The starting design is a 66-residue minibinder that lays three strands and a helix against an MPN domain-containing protein from the Terrabacteria group. Every structure and every verdict on binding here is computed rather than measured.

Target sequence: MILITDQISQRIFTHAESTYPEECCGLLLGKITETAAQVITVQTTENNWSGNRKNRFSIAPEVLLQAQKSARENQLEIIGIYHSHPDHAAIPSEIDRQLAWSGYTYLIVSVVSGQAIDLQAWQLDEGEQFQPVKIL

Starting binder: MKFIFEIKDIDKKKDSKGEYYYVLFLLYEEDDPEEMMAARIKVPKEEYNEETLKKKAIKKYRLVYQ

The binder's Phe25, Ala39, Ile41, Lys56 and Lys60 gather around the target's Trp101. Its Leu24, Leu26, Met36 and Ala38 cover a target helix bearing Pro61, Leu64 and Leu65, while its first strand forms salt bridges with the target's Arg72 and Glu77. Each trial changes the best design so far, which we call the parent.

## Trial 1: F25N

The binder's Phe25, on strand 2, rests against the target's Trp101. Changing it to asparagine brings a large predicted loss of affinity. No reliable pose emerges, but a small amide is probably a poor substitute for a phenyl ring beside the indole.

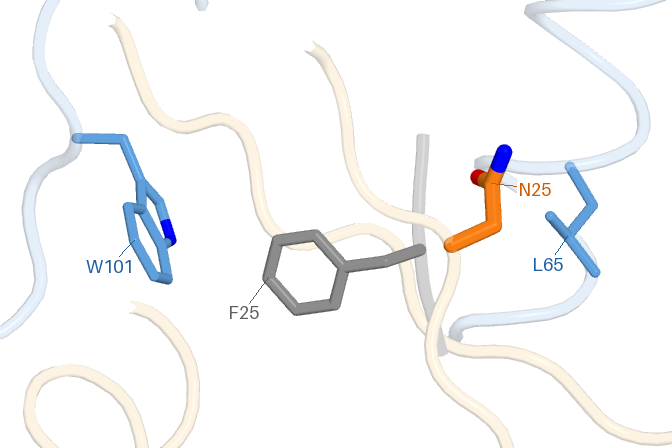
F25N laid onto the parent's pose, with the old side chain gray, the new one orange and target residues Leu65 and Trp101 blue. These views use one predicted model apiece and draw its polar contacts as dashes; the text follows the consensus of the predictions, so the two can differ.

## Trial 2: R40M

From strand 3, the binder's Arg40 pairs with the target's Glu77 and hydrogen-bonds to Gln68. Carrying methionine, the binder is predicted to bind about as well, and the parent stays. Met40 lies against the target's Gln68 and Tyr104 and keeps its backbone bond to Tyr104, so packing may offset the lost charge pair.

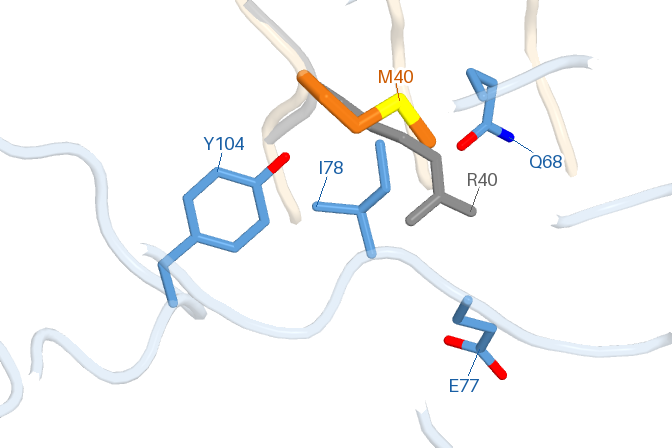
R40M with the target's Gln68, Glu77, Ile78 and Tyr104.

## Trial 3: L26V

Leu26, on the binder's second strand, touches the target's Leu65. Computed binding hardly moves with valine, and leucine is retained. The shorter side chain still reaches Leu65, which is apparently enough.

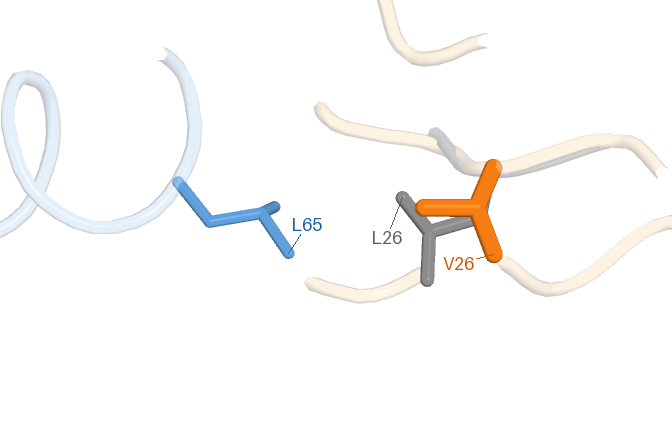
L26V beside the target's Leu65.

## Trial 4: I41W and A57Y

The binder's Ile41, on strand 3, packs against the target's Trp101, which Ala57 in the binder's helix only grazes. With both made aromatic, predicted binding is greatly diminished. The complex cannot be placed with confidence; crowding around Trp101 is plausible, though neither change is isolated.

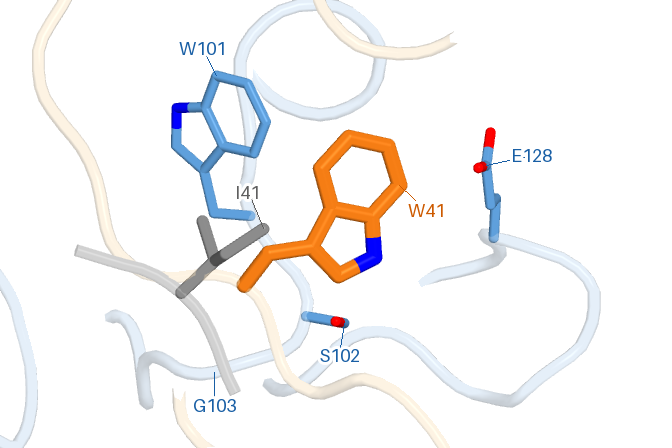
I41W with the target's Trp101, Ser102, Gly103 and Glu128.

## Trial 5: A57R

Here the binder's Ala57, at the edge of the target's Trp101, changes alone. With arginine there, binding is expected to weaken sharply. Again there is no trustworthy pose, but a site with little spare room would fit both this result and the tyrosine variant.

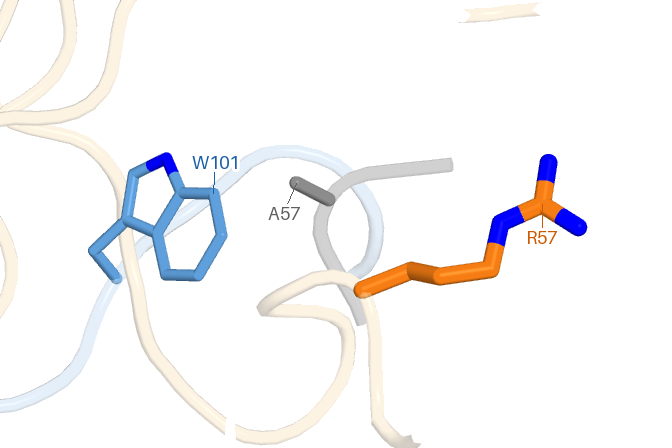
A57R laid onto the parent's pose, beside the target's Trp101.

## Trial 6: K13R

Lys13, on the binder's first strand, forms a salt bridge with the target's Glu77. The arginine variant is predicted to bind more tightly and becomes the parent. Arg13 instead hydrogen-bonds to the backbone of the target's Ile32, and the binder's Tyr22 settles against Ile32 and Gly103. Some contacts with the target's Leu64, Gln68 and Arg72 go, so the gain may reflect a better seating of this edge of the sheet.

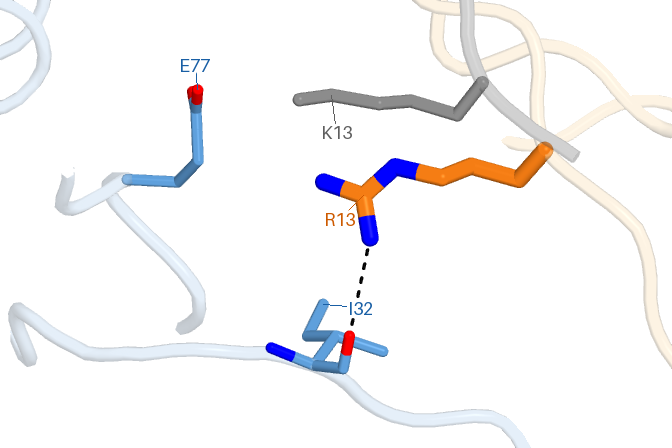
K13R with the target's Ile32 and Glu77.

## Trial 7: R40H and K60E

The binder's Arg40 now hydrogen-bonds with the target's Ile78, Gly103 and Tyr104. Lys60, in the binder's helix, bonds to the target backbone at Gln98 and Ala100 and lies against Leu99 and Trp101. Together the changes bring a steep predicted loss of affinity, with no dependable pose. Glutamate should suit backbone carbonyls poorly, but the histidine may share the blame.

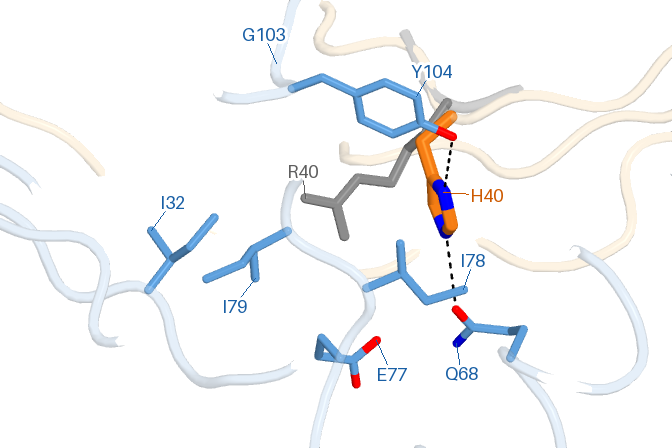
R40H among target residues including Glu77, Ile78, Gly103 and Tyr104.

## Trial 8: L24R

In this parent, Leu24 on the binder's second strand only brushes the target's Gln68. Carrying arginine, the binder is badly impaired in predicted binding. Arg24 sits near the target's Arg72, and the binder's Arg40 loses its backbone pairing with Gly103. Repulsion between like charges probably unsettles the sheet.

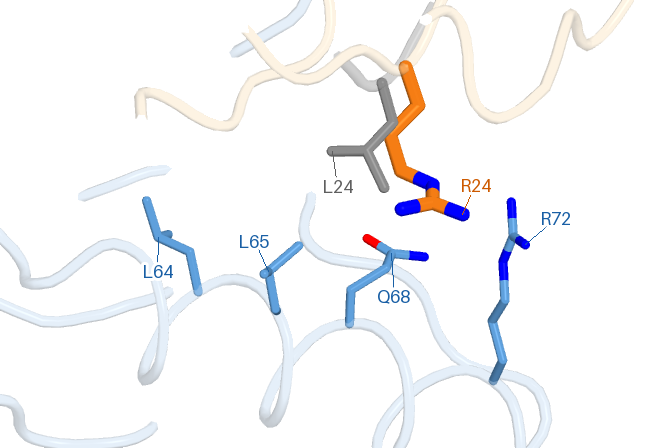
L24R with the target's Leu64, Leu65, Gln68 and Arg72.

## Trial 9: K60S

Serine replaces the binder's Lys60, which reaches the target's Gln98 and Ala100 carbonyls. Computed binding shows a large decrease. Ser60 still touches the target's Trp101 but loses those hydrogen bonds and the Leu99 contact, presumably because it is too short. New salt bridges to the target's Glu77 do not appear to compensate.

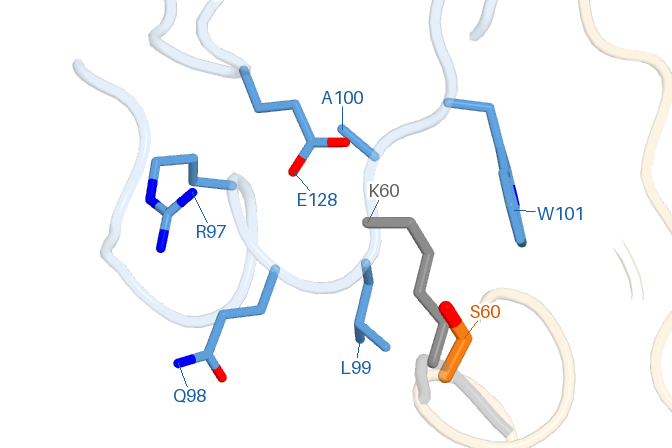
K60S with the target's Arg97 through Trp101 and Glu128.

## Trial 10: D15R

Asp15, in a binder loop, makes glancing contact with the target's Glu34. In the arginine mutant, predicted binding is diminished. Arg15 gains packing against the target's Ile32 and a salt bridge to Glu77, but the pose shifts, and the binder's Arg13 and Tyr22 lose their hold on Ile32. The new contacts seem to displace more useful ones.

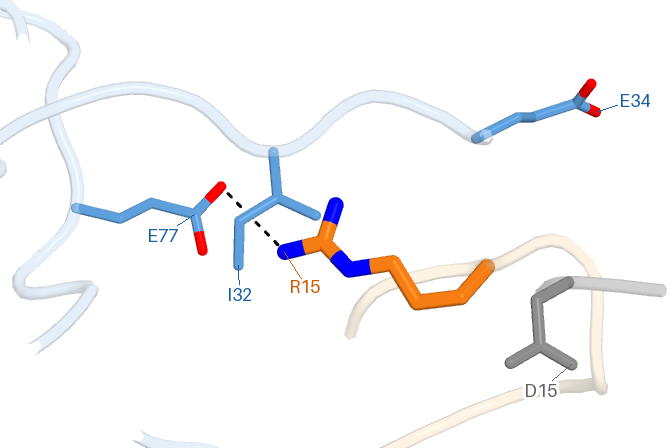
D15R with the target's Ile32, Glu34 and Glu77.

## Trial 11: M37W

Met37, on the binder's third strand, leans on the target's Trp101. When tryptophan replaces it, binding is expected to weaken. Trp37 still meets Trp101, while the binder's helix gains a contact with the target's Leu99 and loses one with Gln98. These small differences do not clearly explain the loss.

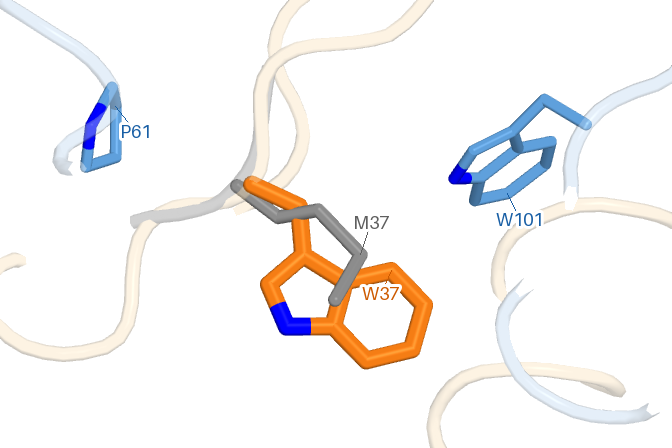
M37W with the target's Pro61 and Trp101.

## Trial 12: A38V and I41M

On the binder's third strand, Ala38 touches the target's Leu65 and Ile41 touches Trp101. The double variant is predicted to bind more tightly and becomes the parent. Val38 reaches Leu64 as well as Leu65, and Met41 stays against Trp101. Valine may fill the hydrophobic patch better, or flexible methionine may fit the indole better; their contributions cannot be separated.

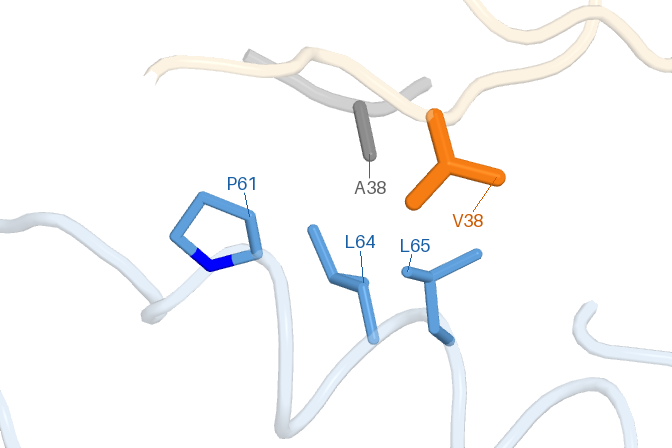
A38V with the target's Pro61, Leu64 and Leu65.

## Trial 13: L24P and F25N

On the binder's second strand, Leu24 now rests on the target's Gln68 and Phe25 on Trp101. Changing both brings a large predicted loss of affinity, and the pose becomes uncertain. F25N did as much alone in the starting design and may suffice here, although proline, lacking a backbone NH, could also disturb the strand.

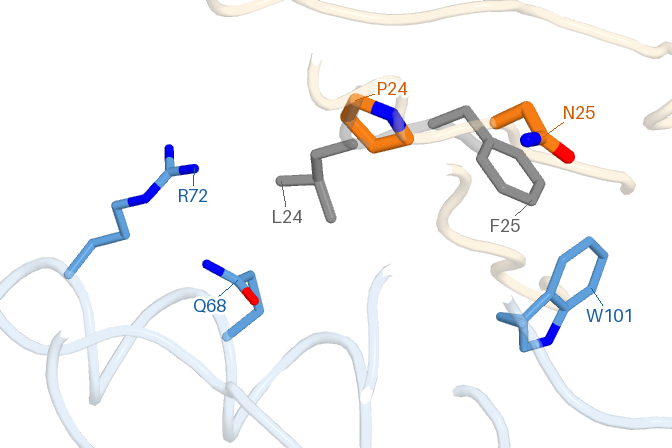
L24P and F25N laid onto the parent's pose, with the target's Gln68, Arg72 and Trp101.

## Trial 14: K42T

Lys42, on the binder's third strand, lies against the target's Ser102 and bonds to it through its own backbone. Carrying threonine, the binder is predicted to bind far less well. Thr42 keeps that bond and adds a side-chain bond to Ser102, so the local contacts offer little explanation. The binder's Arg40 does lose its bond to the target's Ile78 backbone, which may contribute.

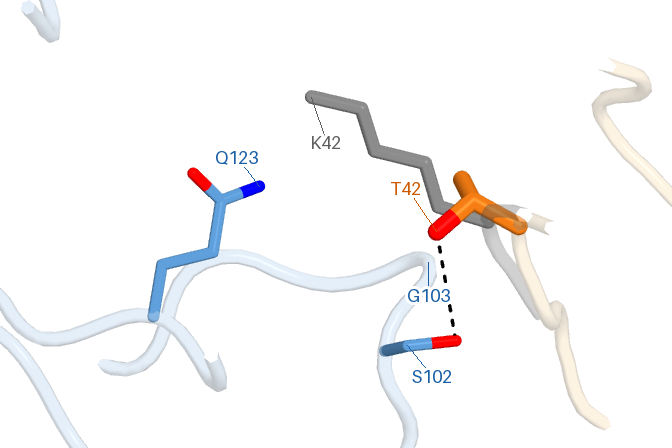
K42T with the target's Ser102, Gly103 and Gln123.

## Trial 15: Y22F

Tyr22, on the binder's second strand, covers the target's Ile32 and Gly103. Removing its hydroxyl increases computed binding, and this variant becomes the parent. Phe22 keeps the same packing. The binder's Arg13 trades Ile32 for a salt bridge with the target's Glu77, and Arg40 gains hydrogen bonds to the target's Gly103 and Tyr104. The plain ring may let these neighbours settle more favorably.

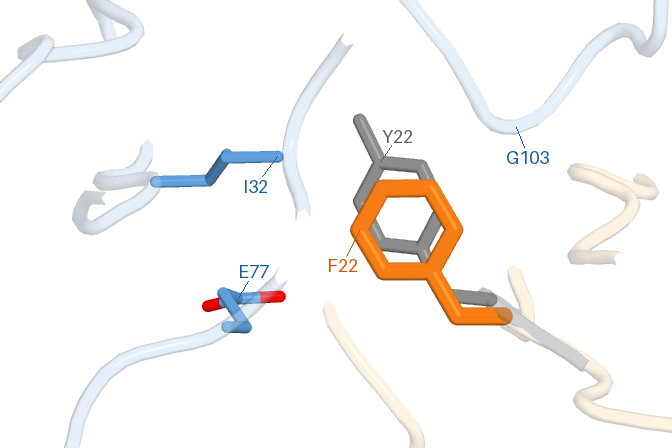
Y22F with the target's Ile32, Glu77 and Gly103.

## Trial 16: K60Y

The binder's Lys60 still bonds to the target's Gln98 and Ala100 backbone and flanks Trp101. In the tyrosine mutant, predicted binding is greatly diminished. Tyr60 contacts the target's Leu99 and Trp101 and bonds to the Leu99 backbone instead. As with serine, the original carbonyl bonds are gone, suggesting that they matter more than added bulk.

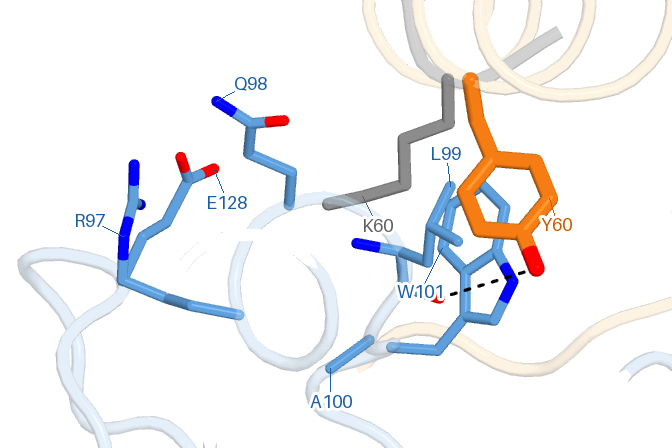
K60Y with the target's Arg97 through Trp101 and Glu128.

## Trial 17: K8E

Lys8, on the binder's first strand, has no lasting contact with the target. When its charge is reversed, binding is expected to stay about the same, so the parent stands. Glu8 finds no steady partner either, which likely explains the indifference.

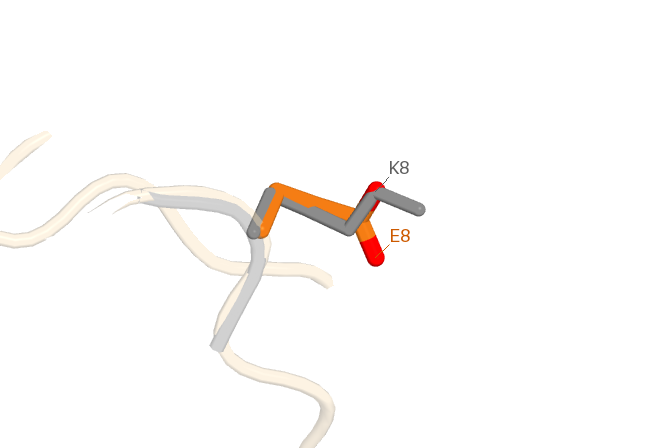
K8E, with no target residue near enough to draw.

## Trial 18: R40V and K42T

The binder's Arg40 engages the target's Glu77, Ile78, Gly103 and Tyr104, while Lys42 lies against Ser102. The double variant is predicted to bind far less tightly than the parent. Val40 keeps only packing against Gly103 and Tyr104, and Thr42 bonds to Ser102 through its side chain rather than its backbone. Losing the polar network probably hurts, but K42T was already costly alone, so valine's share is unknown.

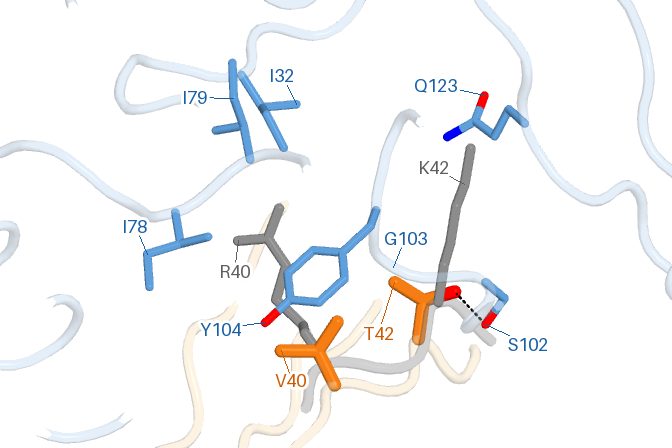
R40V and K42T with target residues including Ile78, Ser102, Gly103 and Tyr104.

## The resulting design

The best design is the one from trial 15, carrying K13R, Y22F, A38V and I41M. It is predicted to bind far better than the start, with a confidently modelled interface.

Final binder: MKFIFEIKDIDKRKDSKGEYYFVLFLLYEEDDPEEMMVARMKVPKEEYNEETLKKKAIKKYRLVYQ

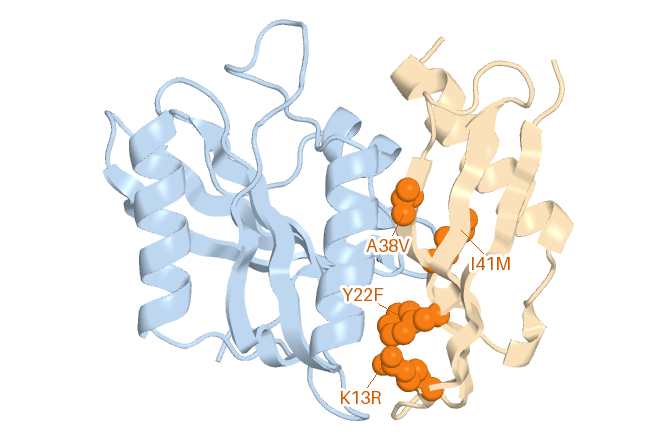
The whole final complex, with the target pale blue, the binder pale orange and side chains that differ from the start as orange spheres.

The predictions favor a binder that fits snugly around the target's Trp101, with phenylalanine at 25, methionine at 37, an aliphatic chain such as methionine at 41 and a small residue at 57. Beside that pocket they favor lysine at 60, whose long chain and terminal amine can reach the target's Gln98 and Ala100 carbonyls.

Along the sheet, they favor modest hydrophobic side chains at binder positions 24 and 38 against the target's helix, phenylalanine at 22 over Ile32 and Gly103, and arginine at 13 near Glu77. The binder's Arg40 and Lys42 fasten strand 3 to the target's Ser102 to Tyr104 loop, although methionine serves as well at 40 in the starting design. Binder positions 8 and 26 tolerate the changes tried.

The predictions argue against a small polar residue at 25, extra bulk around the target's Trp101, replacing the lysine at 60, threonine at 42, and positive charge facing the target's Arg72. They also give no automatic reward for a new salt bridge or hydrogen bond, which has to be weighed against the contacts it displaces.